# Designing a nanobody against ubiquinone biosynthesis O-methyltransferase

The target is ubiquinone biosynthesis O-methyltransferase from Spirochaetota.

Target sequence: MSEWFEDETFWITYAPLMFDEVRWAEVKTSVDNILKLAPIGPGAPVLDICCGVGRHTSEFARRGFAVTGVDITQAYLDAAKETAAGAPIQPEFIHQDVRHFLRPKSFKLCLNLFASFGYFGNPRDDLLVLKNCARNLSPGGWFILETLGKEVEARDFLVTEEFERGGWQVRTEYEVVDDWEGVRNRWILRDGDKVVDRSFVLRLYSALEMKTALREAGFTQIDIFGGLDGRPYDQNALSLVARAAVK

Starting nanobody, numbered sequentially rather than by an antibody scheme: QVQLVESGGGLVQPGGSLRLSCAASGRTFRINTFYYIAWFRQAPGQGLEAVATIITEGDTTYYADSVKGRFTISRDNSKNTLYLQMNSLRAEDTAVYYCAAGRIARPGREYWGQGTLVTVSS

Computed backbone of the complex, before any changes:
Amino acid sequence: MSEWFEDETFWITYAPLMFDEVRWAEVKTSVDNILKLAPIGPGAPVLDICCGVGRHTSEFARRGFAVTGVDITQAYLDAAKETAAGAPIQPEFIHQDVRHFLRPKSFKLCLNLFASFGYFGNPRDDLLVLKNCARNLSPGGWFILETLGKEVEARDFLVTEEFERGGWQVRTEYEVVDDWEGVRNRWILRDGDKVVDRSFVLRLYSALEMKTALREAGFTQIDIFGGLDGRPYDQNALSLVARAAVK
Amino acid sequence: QVQLVESGGGLVQPGGSLRLSCAASGRTFRINTFYYIAWFRQAPGQGLEAVATIITEGDTTYYADSVKGRFTISRDNSKNTLYLQMNSLRAEDTAVYYCAAGRIARPGREYWGQGTLVTVSS
Repeated sequence: MSEWFEDETFWITYAPLMFDEVRWAEVKTSVDNILKLAPIGPGAPVLDICCGVGRHTSEFARRGFAVTGVDITQAYLDAAKETAAGAPIQPEFIHQDVRHFLRPKSFKLCLNLFASFGYFGNPRDDLLVLKNCARNLSPGGWFILETLGKEVEARDFLVTEEFERGGWQVRTEYEVVDDWEGVRNRWILRDGDKVVDRSFVLRLYSALEMKTALREAGFTQIDIFGGLDGRPYDQNALSLVARAAVK
Repeated sequence: QVQLVESGGGLVQPGGSLRLSCAASGRTFRINTFYYIAWFRQAPGQGLEAVATIITEGDTTYYADSVKGRFTISRDNSKNTLYLQMNSLRAEDTAVYYCAAGRIARPGREYWGQGTLVTVSS
């Protein structure tokens, strides 16, 4: 049986919710901030796991980096190839489950950007992804992970939202599960009599839990920030951003 | 919860200026915890138009072509307030102006004010 995150129809249907105009507009700033947090040399190899439609992959490529993007959704990778057309170095796009992507010591920077970490049904799979990211980095390479953050979600928790997006009338419902180990997301899209109703659980990590997982995965120099701009992880955080290195 | 309240609208002659404010309130609200904050407008019989946006990571600003060079978006985090300075106003700037803010956490998670009317007329 396929896992919920392997359902390509789901990802295509929900793309308007995932990749809105604001998220596209911020990419240049995000890449600037990432390079401040994790300086790498010109043309260095960059891995973007769960790259989606290739927003960040394409911006790194436009700047001359050698980028590899990995995603389980082929339709997203097809869009990413179109977005990256014309870049000075064409990114490599790999259709693969990130739990199984392994190119040891091949990258100076590995990215797991918002919000692709925590989709698996158990923490052992999350740890496997982190271990593979550590193994994929050359010595002195950097890992940047951006996720929701348990503390941030608790501050900003909402039970439901209703809005219009991409021609759909959208209702989202949120429920804490397993003593804050996750948040169930239920996304209901309506267009007249057409209804798409899908649910998934996003696992939540506190700063302590994230540091613990990164140490177990073999990372060193672990720092937690409240955003890609390097702000403190405190009551003013936007998200949980982890930066870590390998030796 | 987060509440956004716009002020500063009114009647102004072409070529004039207005400064809109959007005050954000709530016991734990801080405008720097939003991923973006923005001004939108809606003219009579027309759709909603994004006018100016701040992406709070890095304080990056974006403007609609129709207002570029005339409008300036800014914020004061200590006052939890967003501003829109509107100069060289034209009749086509007549609209209800809304402030809005969104968090990174979820699709479509946006907070909207109730709007303030700006009328540009002789």

Every structure and binding outcome here comes from a prediction, not a measurement.

## 1. Y35F/Y111F

This pair is predicted to be neutral, so the starting nanobody remains the working design. In CDR1, losing the Y35 hydroxyl removes a hydrogen bond to target E26, although F35 still rests against E26 and reaches target L238. Binder position 111 has little contact either way.

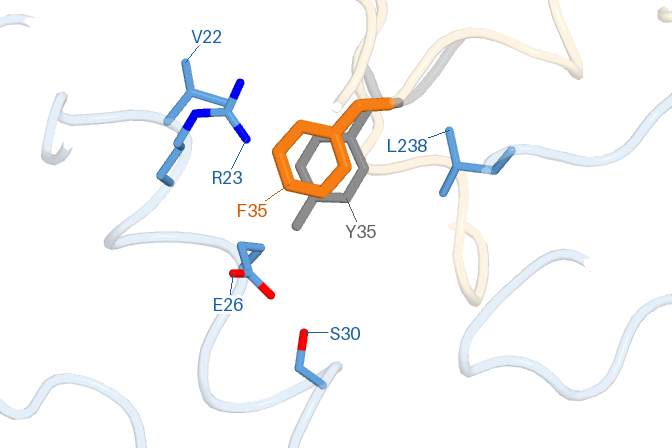
Y35F near target E26 and L238, with the old side chain gray, the new one orange and target residues blue. Dashes in these pictures mark polar contacts in a single prediction; the discussion ignores those that don't recur across predictions.

## 2. R106E

Predicted affinity falls. R106, in CDR3, forms a salt bridge with target E153 and lies against Y174, whereas glutamate contacts only target L148. Replacing an acid's partner with another acid probably explains the loss.

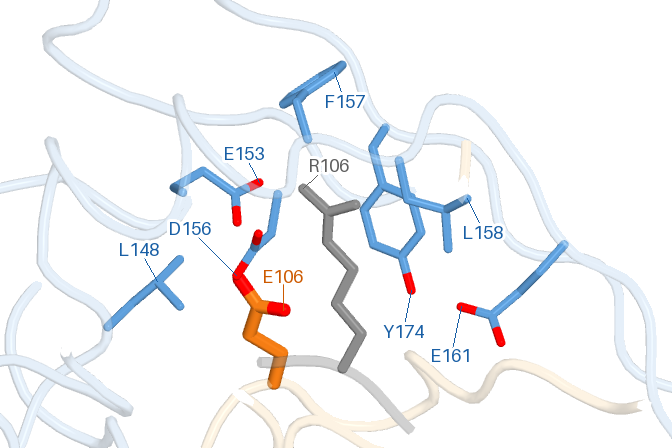
R106E among target L148, E153 and Y174.

## 3. T33E/G108Q

This variant is a far poorer predicted binder. Binder T33 normally sits against target R155 and N236, while G108 skims target E161, F163 and R165. The variant cannot be placed reliably on the target, so contacts cannot tell us which substitution is responsible.

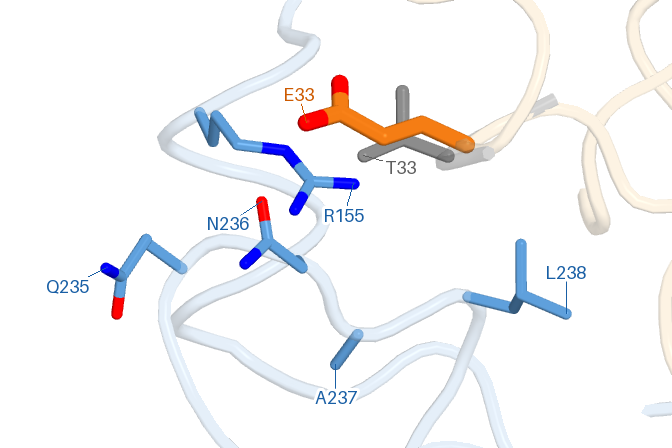
T33E with target R155 and N236.

## 4. Y35H/I37L

Predicted affinity rises, and this becomes the working design. H35 leaves target E26 and settles against L238, while position 37 makes no lasting contact before or after. A smaller polar ring may fit better here, but F35 also reached L238 without benefit, and the contribution of I37L cannot be separated out.

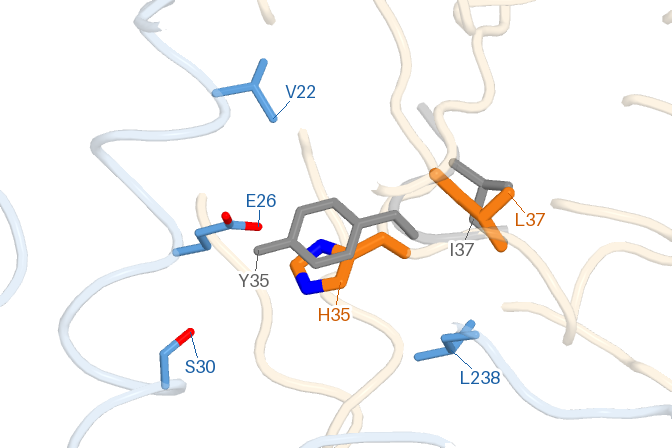
Y35H/I37L with target V22, E26 and L238.

## 5. I55F

Predicted binding is essentially unchanged, and the substitution is not kept. In CDR2, I55 touches target E26 and T29. The larger phenylalanine spans target helix residues V22, A25 and E26, but binder Y62 loses its hydrogen bond to T29. Gain and loss may cancel.

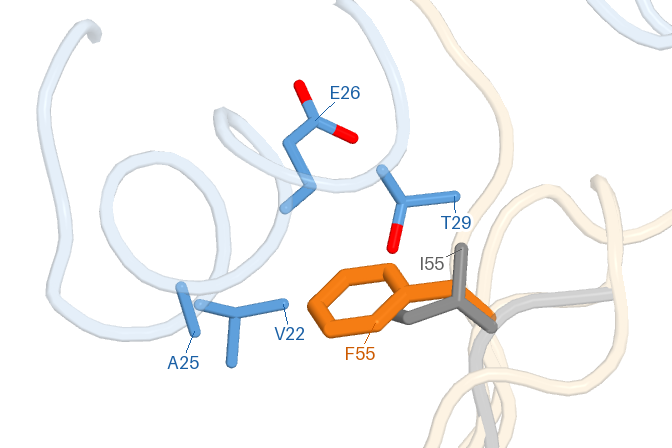
I55F beside target V22, A25, E26 and T29.

## 6. R106L/R109V

The variant is predicted to bind more weakly. Both arginines form salt bridges with target E153, and R106 also hydrogen-bonds to target N185. Leucine and valine instead lean on target L202 and Y174, respectively. Hydrophobic contact seems a poor exchange for charge pairing on this acidic patch.

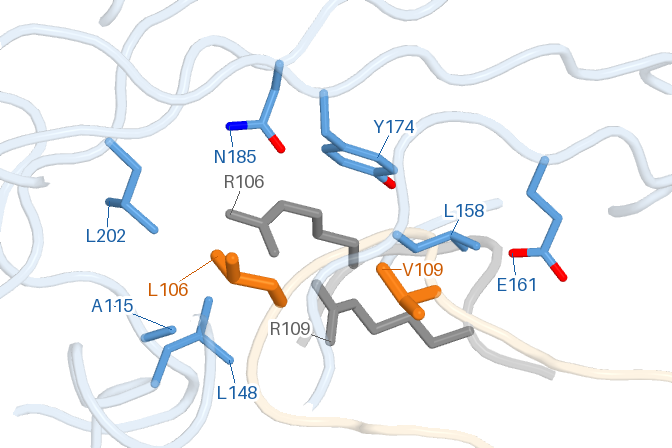
R106L/R109V among target E161, Y174, N185 and L202.

## 7. A105W/G108K

Predicted affinity holds level, so neither substitution is carried forward. A105 touches target F114 and L148. Tryptophan extends this to A115, E146, T147 and S239, and hydrogen-bonds to the target's L238 backbone. Binder K108 meets target E161 and F163, while binder R109 loses its backbone hydrogen bond to E161. The added contact brings no evident advantage.

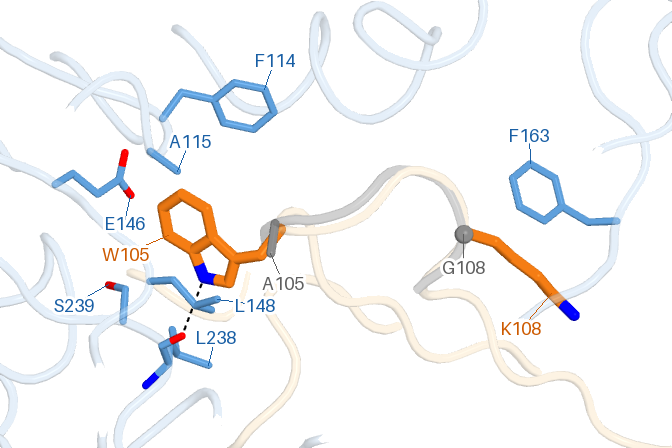
A105W/G108K with target F114, E146, L148 and F163.

## 8. I55F/I104R

This pair is predicted to bind more tightly, and both substitutions enter the working design. F55 again covers target V22, A25 and E26. R104 retains isoleucine's contact with target F114 and adds salt bridges to E26 and E146, plus a backbone hydrogen bond to target R23.

Because I55F alone was neutral, the gain points to I104R, at least alongside F55. Arginine suits such a site: its long aliphatic stem can lie against an aromatic ring while its charged tip reaches nearby acids.

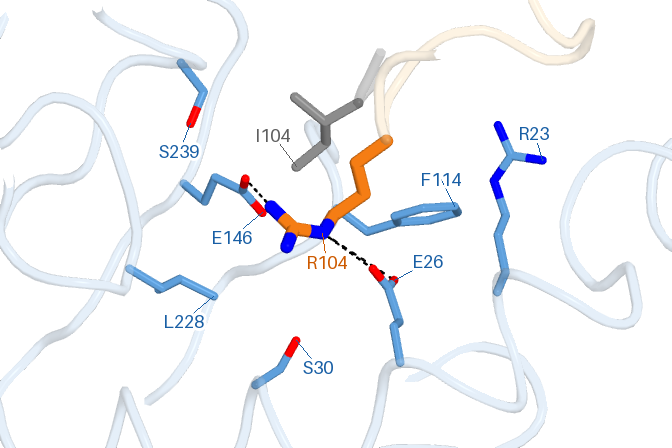
I104R among target R23, E26, F114 and E146.

## 9. R104P

Predicted affinity falls sharply. Proline still touches target F114 but loses the salt bridges to E26 and E146 and the hydrogen bond to R23. The missing charge is a likely cause, and proline's constrained backbone may add to the cost.

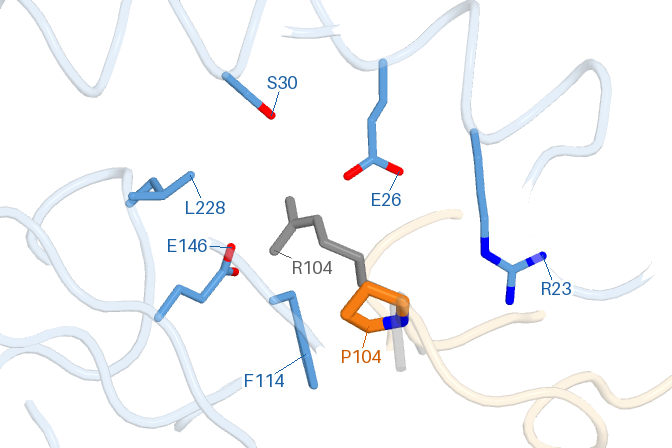
R104P with target E26, F114 and E146.

## 10. N32Q

The result is a better predicted binder and the new working design. Binder Q32 gives up N32's backbone hydrogen bond to target R231 and only grazes the surface. Elsewhere, binder R30 gains hydrogen bonds to target Q235 and N236, binder G58 gains one to target D229, and binder E57 no longer sits close to that acid. The benefit therefore looks indirect, perhaps from the loops settling differently.

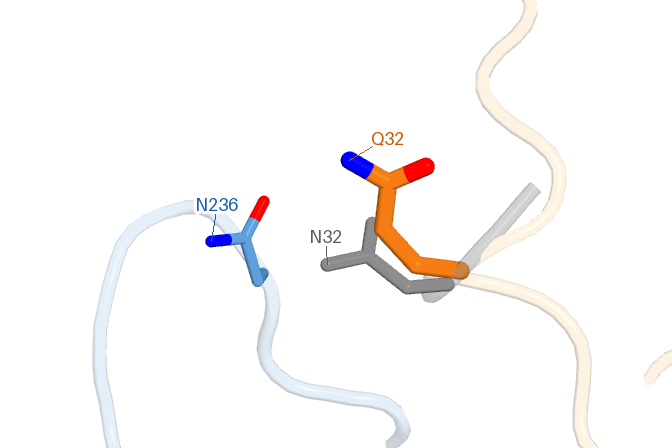
N32Q beside target N236.

## 11. F34M/Y36L

These substitutions are predicted to be neutral and are left behind. Both CDR1 positions only brush the target, before and after, which may explain their tolerance. Contacts shift elsewhere with no apparent net effect.

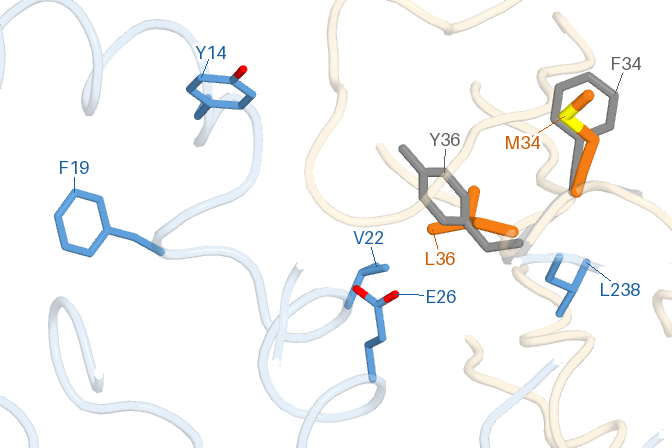
F34M/Y36L near target V22, E26 and L238.

## 12. R104Q/G108V

The pair is predicted to be deleterious. Uncharged Q104 stays against target F114 without arginine's salt bridges, and V108 meets target R23. The nanobody also shifts, and its R106 loses the salt bridge to target E153. Lost charge, added bulk in place of glycine, or both could be responsible.

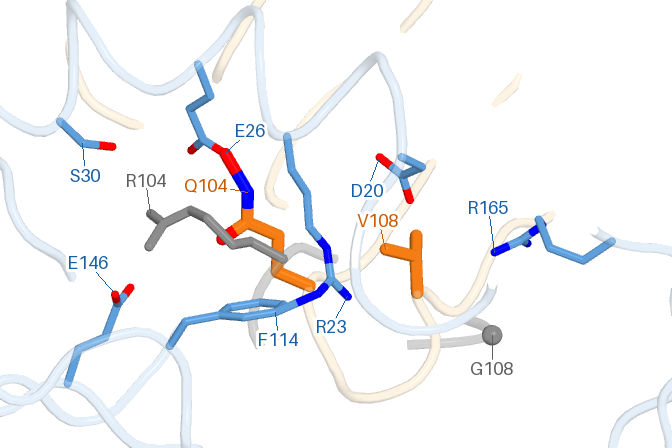
R104Q/G108V with target R23, E26, F114 and E146.

## 13. T60S/Y111N

This variant is a poorer predicted binder. S60 preserves threonine's hydrogen bond to target T29, and N111 loses only glancing contact with target L158 and E161. The cost may lie elsewhere: binder G58 loses its hydrogen bond to target D229, and binder R109 its salt bridge to E161.

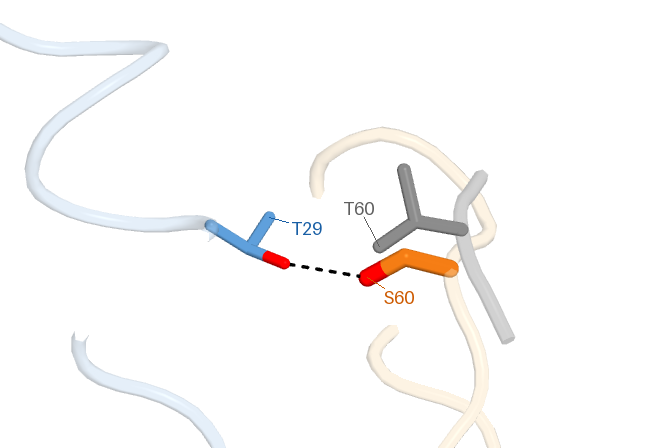
T60S beside target T29.

## 14. E57I/R104H

The design is predicted to bind much more weakly. Isoleucine cannot make E57's hydrogen bond to the target's L228 backbone, and the hydrogen bonds from binder R30 and G58 disappear too. H104 keeps target F114 but offers just a hydrogen bond to E146 in place of the salt bridges. Either substitution could account for much of the drop.

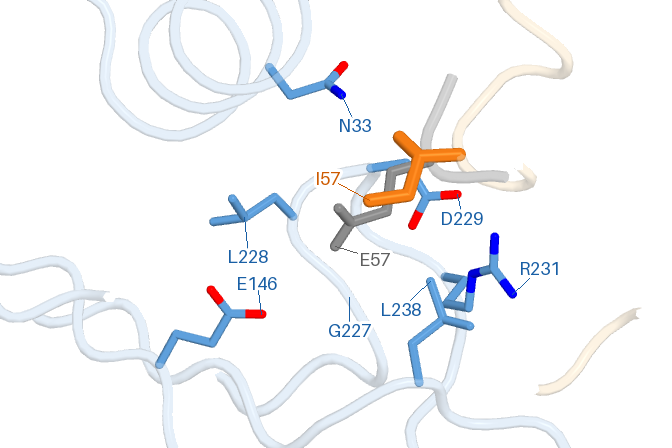
E57I among target L228, D229 and L238.

## 15. H35A

Predicted affinity falls, so H35 stays. Alanine hardly reaches target L238, and binder R30, G58 and R109 lose hydrogen bonds to target Q235, D229 and D156, respectively. The histidine ring may help position the wider interface as well as filling local space.

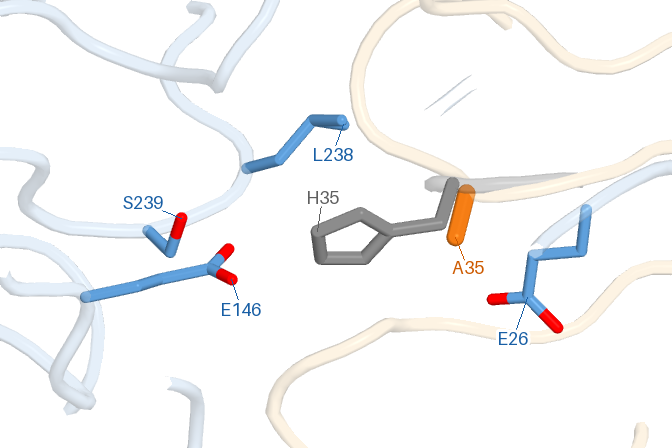
H35A near target E26 and L238.

## The final design

The best design is variant 10, which carries N32Q/Y35H/I37L/I55F/I104R. It is a far better predicted binder than the starting nanobody, with a confidently modelled interface.

Final sequence: QVQLVESGGGLVQPGGSLRLSCAASGRTFRIQTFHYLAWFRQAPGQGLEAVATIFTEGDTTYYADSVKGRFTISRDNSKNTLYLQMNSLRAEDTAVYYCAAGRRARPGREYWGQGTLVTVSS

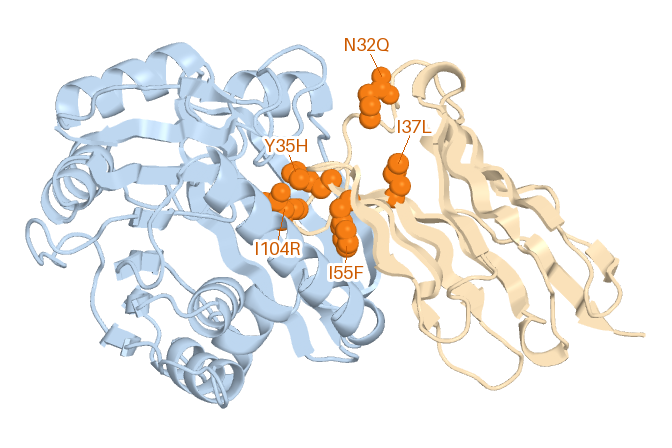
The final complex, with the target pale blue, the binder pale orange and side chains that differ from the start as orange spheres.

## What this target wants

Above all, the predictions favor CDR3 arginines facing the target's acids. Binder R104 pairs with target E26 and E146 while lying against F114, binder R106 pairs with target E153, and binder R109 with target E153 and E161. The evidence is clearest at 104 and 106, which were each changed alone.

In CDR1, they favor histidine over alanine at 35, against target L238, and glutamine at 32, which accompanies hydrogen bonds from binder R30 and G58. In CDR2, F55 and Y62 cover the target helix around V22 and A25, while E57 hydrogen-bonds to the target's L228 backbone, although no variant shows an individual benefit for these residues.

The predictions argue against replacing the interface arginines with acidic or uncharged residues, proline at 104 especially, and against the T33E/G108Q and T60S/Y111N pairs. Extra bulk, as in I55F alone or A105W/G108K, is tolerated but does not raise predicted affinity.